The target is a 3-oxoacyl-[acyl-carrier-protein] reductase from Bacillota, an enzyme family that works in fatty acid synthesis. The binder is a nanobody of 122 residues. Structures and outcomes alike are computed here, and no experiment has confirmed any of them.

Target sequence: MMLNNKVVFITGAAQGIGRQIALTMAREGASVIVGDISEQAGDETVSMIKKAHGDALFMALNITNSDSLQTAVDKALAVYGQIDVLVPNASVNARHSFMEISPEEWSRVITINLTGTFYTIRAVLPHMLSQGKGKIIVISSGSAETGSGGGAHYAATKAGQNAMVRNLARDYGPQGITTNAIAPRVIQTEMLDALYPVGAARDNLIQKIPVRRVGQPEDIAELAAFLASDKADYINGQIILVDGGRTYAS

Starting nanobody: QVQLVESGGGLVQAGGSLRLSCAASGRTFNFSTEGWFRQAPGKERDIVAAIIGLDGRFYYADSVKGRFTISRDNAKNTVYLQMNSLKPEDTAVYYCNAYDPEPGPRGKYKSWGQGTQVTVSS

The two are predicted to dock like this:
Amino acid sequence: MMLNNKVVFITGAAQGIGRQIALTMAREGASVIVGDISEQAGDETVSMIKKAHGDALFMALNITNSDSLQTAVDKALAVYGQIDVLVPNASVNARHSFMEISPEEWSRVITINLTGTFYTIRAVLPHMLSQGKGKIIVISSGSAETGSGGGAHYAATKAGQNAMVRNLARDYGPQGITTNAIAPRVIQTEMLDALYPVGAARDNLIQKIPVRRVGQPEDIAELAAFLASDKADYINGQIILVDGGRTYAS
Amino acid sequence: QVQLVESGGGLVQAGGSLRLSCAASGRTFNFSTEGWFRQAPGKERDIVAAIIGLDGRFYYADSVKGRFTISRDNAKNTVYLQMNSLKPEDTAVYYCNAYDPEPGPRGKYKSWGQGTQVTVSS
Repeated sequence: MMLNNKVVFITGAAQGIGRQIALTMAREGASVIVGDISEQAGDETVSMIKKAHGDALFMALNITNSDSLQTAVDKALAVYGQIDVLVPNASVNARHSFMEISPEEWSRVITINLTGTFYTIRAVLPHMLSQGKGKIIVISSGSAETGSGGGAHYAATKAGQNAMVRNLARDYGPQGITTNAIAPRVIQTEMLDALYPVGAARDNLIQKIPVRRVGQPEDIAELAAFLASDKADYINGQIILVDGGRTYAS
Repeated sequence: QVQLVESGGGLVQAGGSLRLSCAASGRTFNFSTEGWFRQAPGKERDIVAAIIGLDGRFYYADSVKGRFTISRDNAKNTVYLQMNSLKPEDTAVYYCNAYDPEPGPRGKYKSWGQGTQVTVSS
């Protein structure tokens, strides 16, 4: 299996893309820390992995709280001895026009998506440096490229994550750390169903996508699993758009 | 590989104390995570306490905080678990584990010993 003997720490793993990354990496032989604020949904992700004979552990955590993250990281290290891969995926979105974004909503999105990513990496990176190896895979968004799919605050945080990825790749590459981002666009979600219900709206969307389908969380998870593997050791500092060709080839 | 031998278990009354020992052979406890786990009948093995890696941070499960103390004697290559104010809920087989940073892959290659039974009667 591609991730045998790897310990993977995923935030926002209780649902959506994060859940599918957890399921896919566990299938590939990883021990998965399912980090989320939602215990109920996080326990469901762990149950799905264990039913498939994988290994997983739920960690209640809030990425806006550095002490919460440190406690979760300490427990992960107590149980597994190391953390090989970090997947910062927890984030929030709000689709408001620029003038509809309140200062409070702006601050909340910045705090969760950008500051929370910083706190998440800050909690794990020292342990990866002491190991002399590690892989960081940030779940960004095509919104950083296009400005669409969310409000300006969301797009700004995702562009900021991309900048952080390049900075870390440069500064910590010599110490055995690779840092990359996956930038999803047009992935099946409840939000996508609301915006493009089955019918003409969905058909028109699909016609804009060169591969002629909406992406699935599995499309993201398979790339994340590859990037987590030793086969991806020369991939560093990359922002990989996963969009069926929608952004630059349509 | 690290060879680990647990000892110090036994039968004790509620409110009593026990000290568990975990002797390691063939290596030192440096820059690695060492810990104690326990497994009650019909339950999964669960973390109790650990000494975390290079900086020596301590981790304790909520159920044992303030009652149990983990320590290490590097000269004897031994990790201890001092268990005070024992409760019937602490009844389990206790296992020590250590991450071996030199040979083999990391993580899941932590070795387990046979364990030592702790029984706390009410």

Residues are numbered sequentially along each chain as shown, not by an antibody scheme.

The starting nanobody sits on a mostly helical surface of the target. Its CDR2 covers the helical residues from Gln70 to Val79: Ala50 and Ile52 rest on Ala78, Ile52 also reaches Leu77, Tyr59 lies over Asp74, Lys75 and Ala78, and Arg57 forms a salt bridge with Asp74. Framework residues Phe37 and Ile47 add nonpolar contacts around Val79, while framework Glu44 pairs with target Lys50. From CDR3, Tyr99 contacts Gly81 and Gln82, and Tyr109 contacts Asn5. This design is the first parent.

## Mutant 1: Thr33 and Tyr59

The replacements are Thr33→Tyr in CDR1 and Tyr59→Gln in CDR2. In the parent, Thr33 makes only marginal contact with target Leu77, Ala78 and Gly81, whereas Tyr59 lies against Asp74, Lys75 and Ala78.

Annotation for Thr33→Tyr with Tyr59→Gln: strongly affinity-reducing, as predicted. The parent stays. The model finds no reliable placement for the mutant, so there are no new contacts to read. One plausible factor is that Gln59 gives up the aromatic surface that Tyr59 lays over the helix, but the pair cannot be separated.

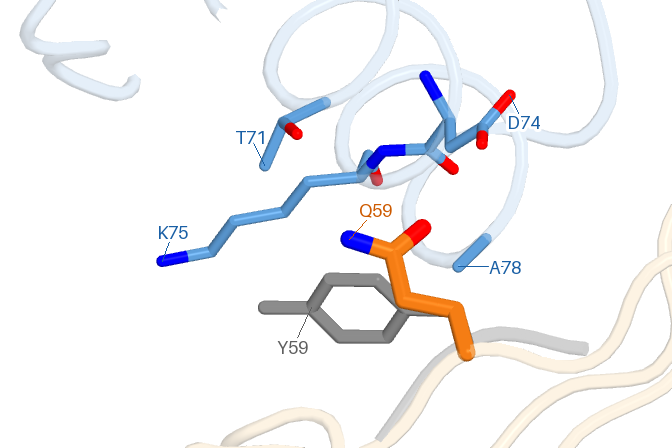
Close-up of Tyr59→Gln laid onto the earlier design's pose, with the old side chain in gray, the new one in orange and target residues Thr71, Asp74, Lys75 and Ala78 in blue. These views use one predicted model apiece and draw its polar contacts as dashes; a bond that most other predictions lack is treated as absent in the text.

## Mutant 2: Arg57 and Tyr109

The replacements are Arg57→Asp in CDR2 and Tyr109→Glu in CDR3. Arg57 holds the salt bridge with target Asp74; Tyr109 rests on target Asn5.

When Arg57→Asp and Tyr109→Glu are introduced, the complex with the target is predicted to be much weaker, and the parent is unchanged. Again the model cannot place the mutant with confidence. The likely reason involves charge: Asp57 would set a negative side chain near the negative Asp74, where a positive one used to be. How much Glu109 contributes is unknown.

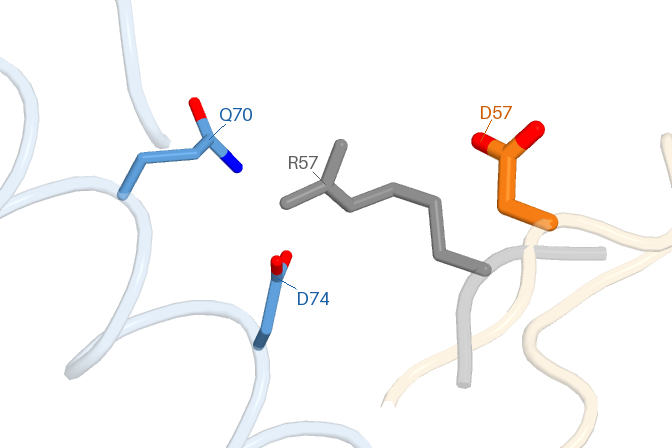
Close-up of Arg57→Asp, with target residues Gln70 and Asp74.

## Mutant 3: Leu54

The single replacement is Leu54→His, in CDR2. Leu54 has no steady contact with the target in the parent.

The Leu54→His variant is predicted to show stronger binding than the parent, and it becomes the new parent. His54 now rests on target Pro126 and His127, and Arg57 adds packing against Asp74 to its salt bridge. Since this replacement is made alone, the predicted gain belongs to it. Histidine probably suits the spot because it is both aromatic and polar, like the target histidine it meets.

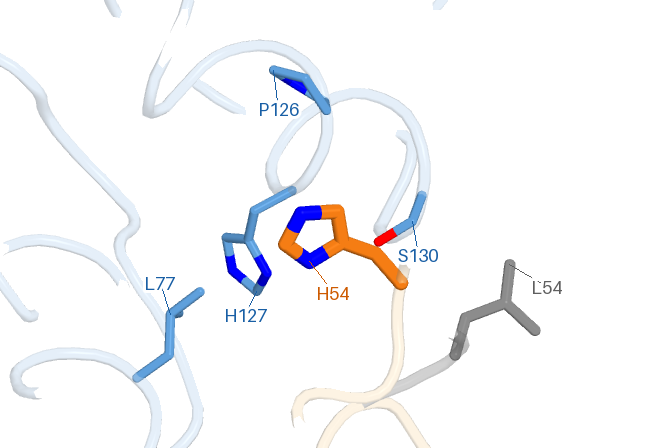
Close-up of Leu54→His, with target residues Leu77, Pro126, His127 and Ser130.

## Mutant 4: Ser32 and Thr33

The replacements are Ser32→Leu and Thr33→Tyr, neighbors in CDR1. Ser32 has no steady contact, and Thr33 only grazes target Leu77, Ala78 and Gly81.

Now, when it comes to Ser32→Leu with Thr33→Tyr, predicted binding to the target gets much worse, so neither is carried forward. Leu32 finds no steady partner. Tyr33 settles on Gly81, but the whole pose shifts and Arg57 loses its packing on Gln70 and Asp74. A bulky Tyr33 may be what pushes the nanobody out of register, though Leu32 could share the blame.

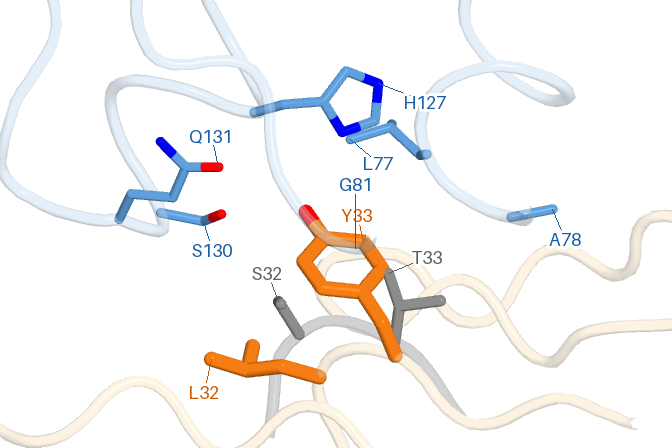
Close-up of Thr33→Tyr and Ser32→Leu, with target residues Leu77, Ala78, Gly81, His127, Ser130 and Gln131.

## Mutant 5: Asp55 and Pro101

The replacements are Asp55→Val in CDR2 and Pro101→Lys in CDR3. Neither original residue has a steady contact with the target.

Annotation for Asp55→Val with Pro101→Lys: affinity-enhancing, as predicted. Both are carried forward in the new parent. Val55 rests on target Pro126 and His127, while Lys101 still touches nothing steadily. The pose shifts: His54 gains a hydrogen bond to His127 and contact with Ser130 but leaves Pro126, Ile47 reaches Lys75, Ile52 leaves Ala78, and Tyr99 no longer packs on Gln82. A nonpolar valine plausibly suits Pro126 better than a charged aspartate does, but the gain is predicted for the pair.

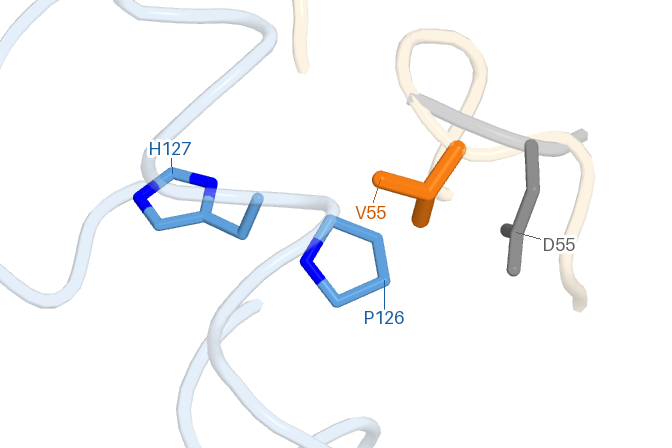
Close-up of Asp55→Val, with target residues Pro126 and His127.

## Mutant 6: Phe58 and Pro103

The replacements are Phe58→Arg in CDR2 and Pro103→Leu in CDR3. Phe58 only brushes target Asp74, and Pro103 has no steady contact.

When Phe58→Arg and Pro103→Leu are introduced, the complex with the target is predicted to be weaker, and the parent stays. Neither new side chain finds a steady contact. Elsewhere, Val55 loses both Pro126 and His127, and Tyr99 trades its hydrogen bond to the backbone of Val79 for contacts with Gln82. The lost Val55 packing fits the result, but how the replacements cause it is not clear from the contacts.

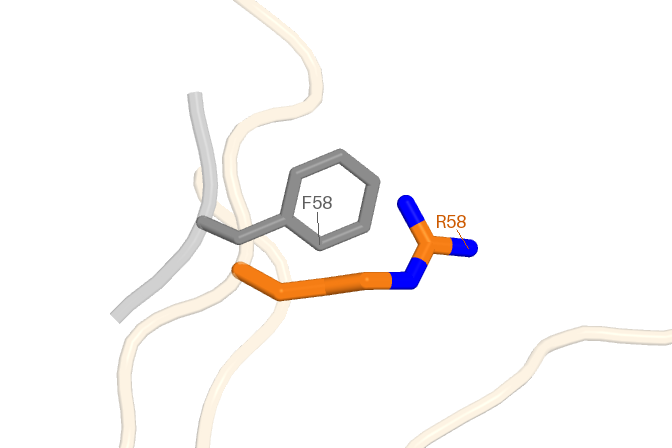
Close-up of Phe58→Arg, with no target residue close enough to be drawn.

## Mutant 7: Ala50 and Arg57

The replacements are Ala50→Leu and Arg57→Ser, both in CDR2. Ala50 sits on target Ala78. Arg57 packs on Gln70 and Asp74 and keeps its salt bridge with Asp74.

The Ala50→Leu, Arg57→Ser variant is predicted to show much weaker binding than the parent, which remains in place. No reliable pose emerges. Serine is too short and uncharged to replace the salt bridge, which may explain part of the loss; the larger Leu50 may also matter, and the two are not tested apart.

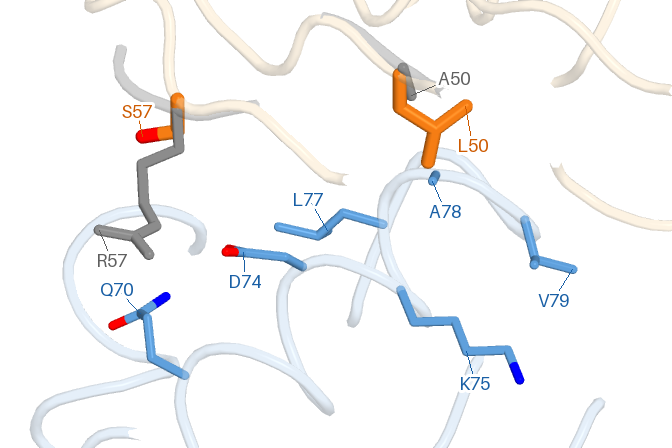
Close-up of Arg57→Ser and Ala50→Leu laid onto the earlier design's pose, with target residues Gln70, Asp74, Lys75, Leu77, Ala78 and Val79.

## Mutant 8: Ile52 and Tyr99

The replacements are Ile52→Gln in CDR2 and Tyr99→Glu in CDR3. Ile52 packs on target Asp74 and Leu77. Tyr99 packs on Val79, Tyr80 and Gly81, and its side chain hydrogen-bonds to the backbone of Val79.

Now, when it comes to Ile52→Gln with Tyr99→Glu, predicted binding to the target gets much worse. The parent is kept. The model gives no dependable placement for either new residue. Both replacements put a polar or charged group where a largely nonpolar one was packed, a likely but unseparated cause.

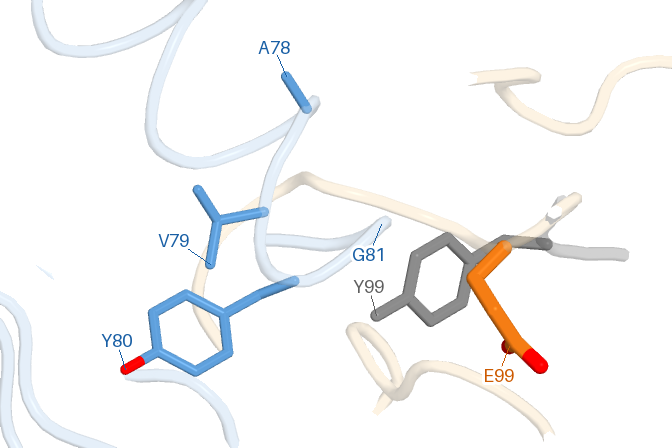
Close-up of Tyr99→Glu laid onto the earlier design's pose, with target residues Ala78, Val79, Tyr80 and Gly81.

## Mutant 9: Ala50 and Pro103

The replacements are Ala50→Asn in CDR2 and Pro103→Asp in CDR3. Ala50 rests on target Ala78; Pro103 has no steady contact.

Annotation for Ala50→Asn with Pro103→Asp: affinity-reducing, as predicted, and neither is kept. Asn50 still packs on Ala78, and Asp103 touches nothing steadily. Ser32, Thr33 and Tyr99 pick up contacts with Gly81, Ala78 and Gln82 respectively, but Ile47 loses Lys75 and Val79, and Tyr99 loses its hydrogen bond to the Val79 backbone. Polar Asn50 may fit poorly beside a nonpolar alanine, though Asp103 is not ruled out.

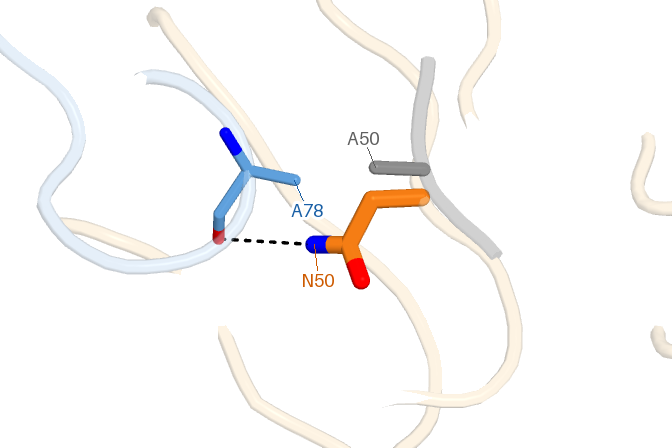
Close-up of Ala50→Asn, with target residue Ala78.

## Mutant 10: Ile52 and Glu102

The replacements are Ile52→Lys in CDR2 and Glu102→Leu in CDR3. Ile52 packs on target Asp74 and Leu77, while Glu102 has no steady contact.

When Ile52→Lys and Glu102→Leu are introduced, the complex with the target is predicted to be much weaker, and the parent stands. No confident placement is found. Lysine could in principle attract Asp74, but it is a poor match for Leu77, and that loss of nonpolar packing is a reasonable suspect.

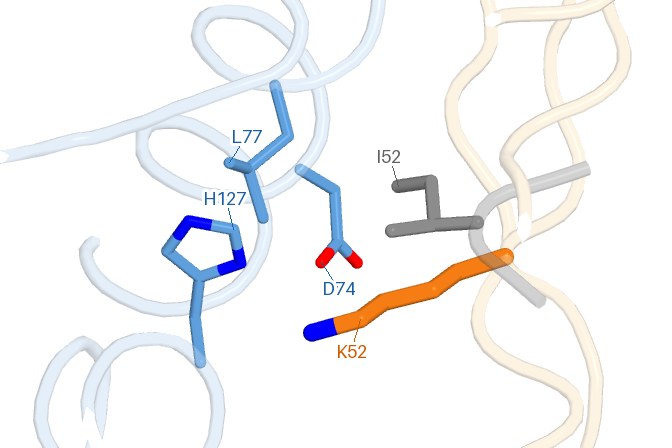
Close-up of Ile52→Lys, with target residues Asp74, Leu77 and His127.

## Mutant 11: His54 and Phe58

The replacements are His54→Tyr and Phe58→Gln, both in CDR2. His54 hydrogen-bonds to target His127 and packs on it and on Ser130. Phe58 only brushes Asp74.

The His54→Tyr, Phe58→Gln variant is predicted to show much weaker binding than the parent, so both are dropped. Tyr54 packs on Pro126 and Ser130 but no longer engages His127, and Gln58 has no steady contact. Val55 loses Pro126 and Ile47 loses Lys75, while Ile52 gains Ala78 and Lys110 gains a hydrogen bond to the Val79 backbone. The larger tyrosine possibly crowds Val55 away from Pro126, but Gln58 may contribute.

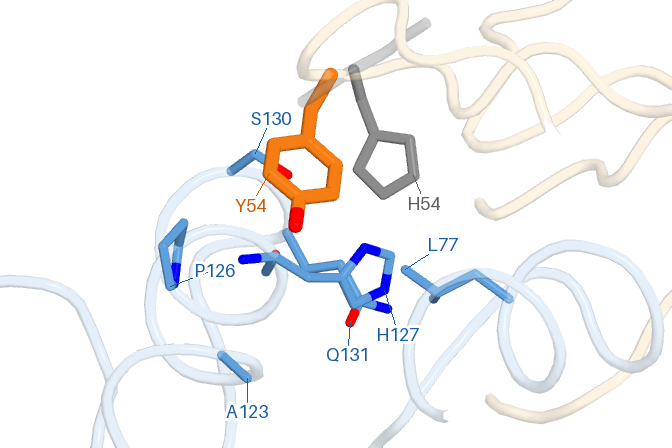
Close-up of His54→Tyr, with target residues Leu77, Ala123, Pro126, His127, Ser130 and Gln131.

## Mutant 12: Ser32

The single replacement is Ser32→Tyr, in CDR1. Ser32 just grazes target Gly81.

Now, when it comes to Ser32→Tyr, predicted binding to the target stays about where it was, and the parent is retained. Tyr32 packs on Gln131, a new contact that brings no predicted benefit. The contacts do not show why.

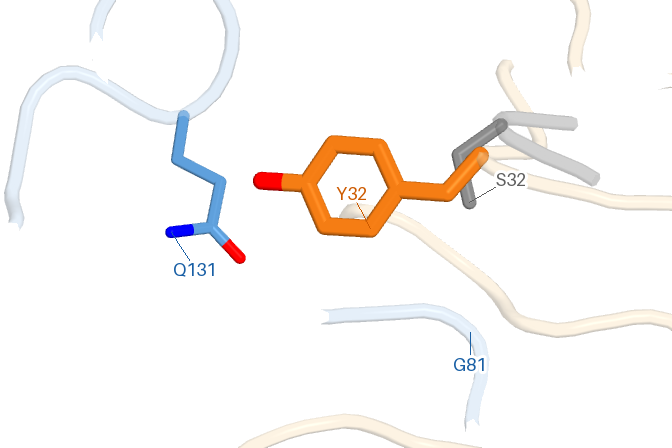
Close-up of Ser32→Tyr, with target residues Gly81 and Gln131.

## Mutant 13: Ser32 and Tyr99

The replacements are Ser32→Thr in CDR1 and Tyr99→Ser in CDR3. Ser32 grazes target Gly81. Tyr99 packs on Val79, Tyr80 and Gly81 and hydrogen-bonds to the Val79 backbone.

Annotation for Ser32→Thr with Tyr99→Ser: roughly affinity-neutral, as predicted. The parent is not replaced. Thr32 grazes Gly81 and Gln131. Ser99 keeps Gly81 and hydrogen-bonds to its backbone, and Tyr109 moves onto Tyr80, while Ile47 loses Lys75. The small polar serine may keep enough of the local contact to offset what the aromatic ring gave.

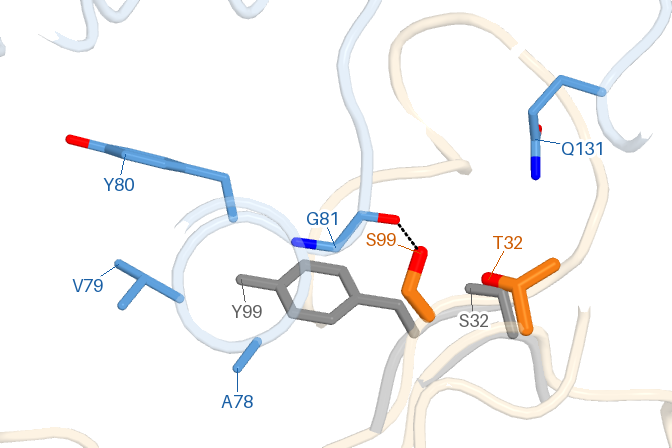
Close-up of Tyr99→Ser and Ser32→Thr, with target residues Ala78, Val79, Tyr80, Gly81 and Gln131.

## Mutant 14: Tyr59 and Gly104

The replacements are Tyr59→Val in CDR2 and Gly104→Pro in CDR3. Tyr59 packs on target Asp74, Lys75 and Ala78; Gly104 has no steady contact.

When Tyr59→Val and Gly104→Pro are introduced, the complex with the target is predicted to be much weaker, and the parent holds. Val59 touches the same three residues, yet the pose shifts: Ile47 loses Lys75, Val55 loses Pro126, and Tyr99 loses its hydrogen bond to the Val79 backbone. Valine offers less surface than tyrosine, which may loosen this region, but the rigid Pro104 is an equally open suspect.

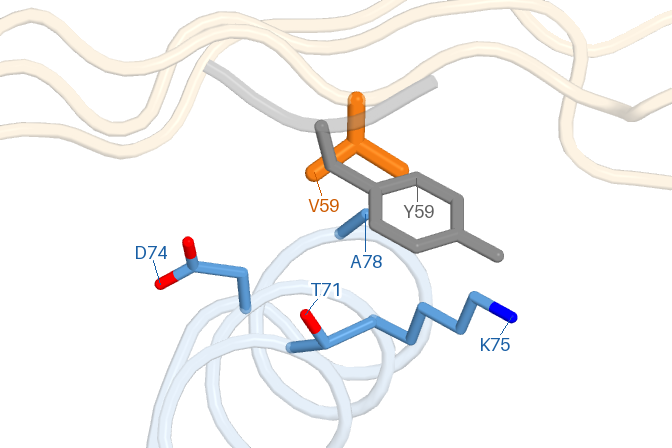
Close-up of Tyr59→Val, with target residues Thr71, Asp74, Lys75 and Ala78.

## Mutant 15: Thr33 and Lys108

The replacements are Thr33→Ile in CDR1 and Lys108→Arg in CDR3. Thr33 only grazes target Leu77, Ala78 and Gly81, and Lys108 has no steady contact.

The Thr33→Ile, Lys108→Arg variant is predicted to show stronger binding than the parent, and both replacements enter the new parent. Ile33 packs firmly on Leu77 and Gly81, and Arg108 grazes Gln82; Val55 gives up His127 but keeps Pro126. Isoleucine is more nonpolar than threonine and less bulky than tyrosine, which plausibly suits Leu77. Arg108 may also help.

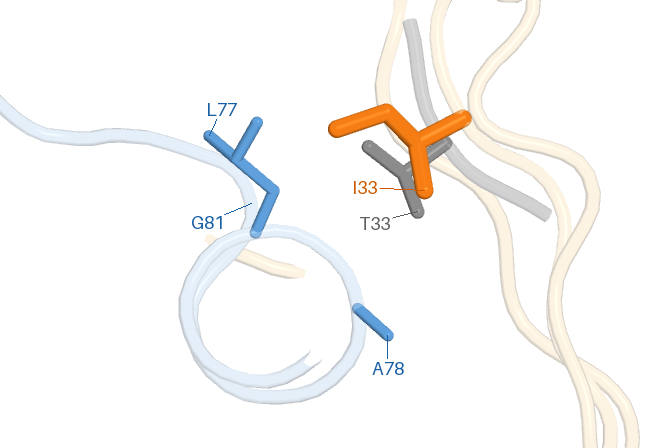
Close-up of Thr33→Ile, with target residues Leu77, Ala78 and Gly81.

## Mutant 16: Arg57 and Arg106

The replacements are Arg57→Gly in CDR2 and Arg106→Lys in CDR3. Arg57 packs on target Gln70 and Asp74 and forms the salt bridge with Asp74. Arg106 packs on Asn5.

Now, when it comes to Arg57→Gly with Arg106→Lys, predicted binding to the target gets much worse, and the parent is kept. Neither Gly57 nor Lys106 has a steady contact, though Ile52 gains Ala78. Glycine has no side chain with which to answer Asp74, a likely part of the loss; the lost Asn5 contact may add to it.

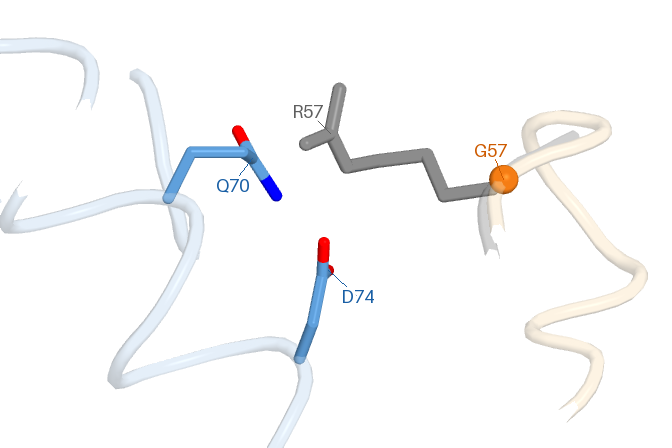
Close-up of Arg57→Gly, with target residues Gln70 and Asp74.

## Mutant 17: Ser32 and Tyr99

The replacements are Ser32→Tyr in CDR1 and Tyr99→His in CDR3. Ser32 has no steady contact in this parent. Tyr99 packs on target Tyr80 and Gly81 and hydrogen-bonds to the Tyr80 backbone.

Annotation for Ser32→Tyr with Tyr99→His: about affinity-neutral, as predicted, so the parent stays. Tyr32 packs on Gln131 and hydrogen-bonds to it and to the Ser130 backbone. His99 keeps Gly81 and hydrogen-bonds to its backbone, but loses Tyr80. The gains and losses may simply offset each other.

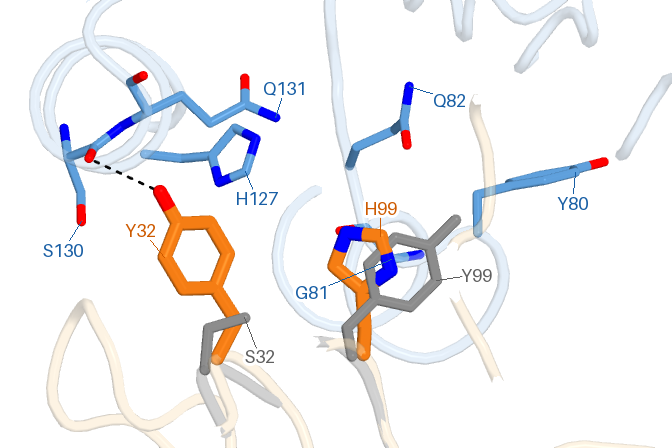
Close-up of Tyr99→His and Ser32→Tyr, with target residues Tyr80, Gly81, Gln82, His127, Ser130 and Gln131.

## The best design

The best design overall is the parent from mutant 15, which carries Thr33→Ile, Leu54→His, Asp55→Val, Pro101→Lys and Lys108→Arg. It is predicted to bind far better than the start.

Final nanobody: QVQLVESGGGLVQAGGSLRLSCAASGRTFNFSIEGWFRQAPGKERDIVAAIIGHVGRFYYADSVKGRFTISRDNAKNTVYLQMNSLKPEDTAVYYCNAYDKEPGPRGRYKSWGQGTQVTVSS

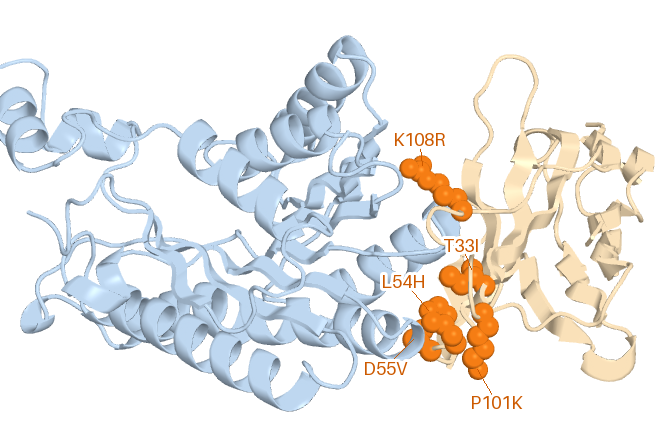
The whole final complex, with the target in pale blue, the binder in pale orange and the side chains that differ from the start as orange spheres.

## What this target wants from a binder

The predictions favor a nanobody whose CDR2 does most of the work. Position 57 needs a long, positive side chain to meet Asp74: Asp, Ser and Gly all coincide with large predicted losses, though always beside a second replacement. Position 59 favors tyrosine; Gln and Val are both predicted to fare badly, also in pairs. Position 52 favors a nonpolar side chain against Leu77, since Gln and Lys each accompany large predicted losses. Position 50 favors small, nonpolar alanine beside Ala78, with Leu and Asn both in pairs that the model ranks below their parent.

Toward Pro126 and His127, histidine at 54 is the best-supported choice, because its gain over leucine is predicted for that replacement alone. Tyrosine there is predicted to do poorly, though together with Phe58→Gln. Valine at 55 adds nonpolar contact, its predicted benefit shared with Lys101. At 33, a mid-sized nonpolar isoleucine looks better than threonine or bulky tyrosine, again from paired replacements.

Positions 32 and 99 look more tolerant. Tyrosine at 32 changes little by itself, and serine or histidine at 99 holds level in the predictions, but glutamate at 99 appears only in a pair with a large predicted loss. The main things to avoid are negative charge facing Asp74, polar groups against Leu77 and Ala78, and replacements that shift the pose and pull CDR2 off its contacts. New contacts alone are no guarantee of a better prediction.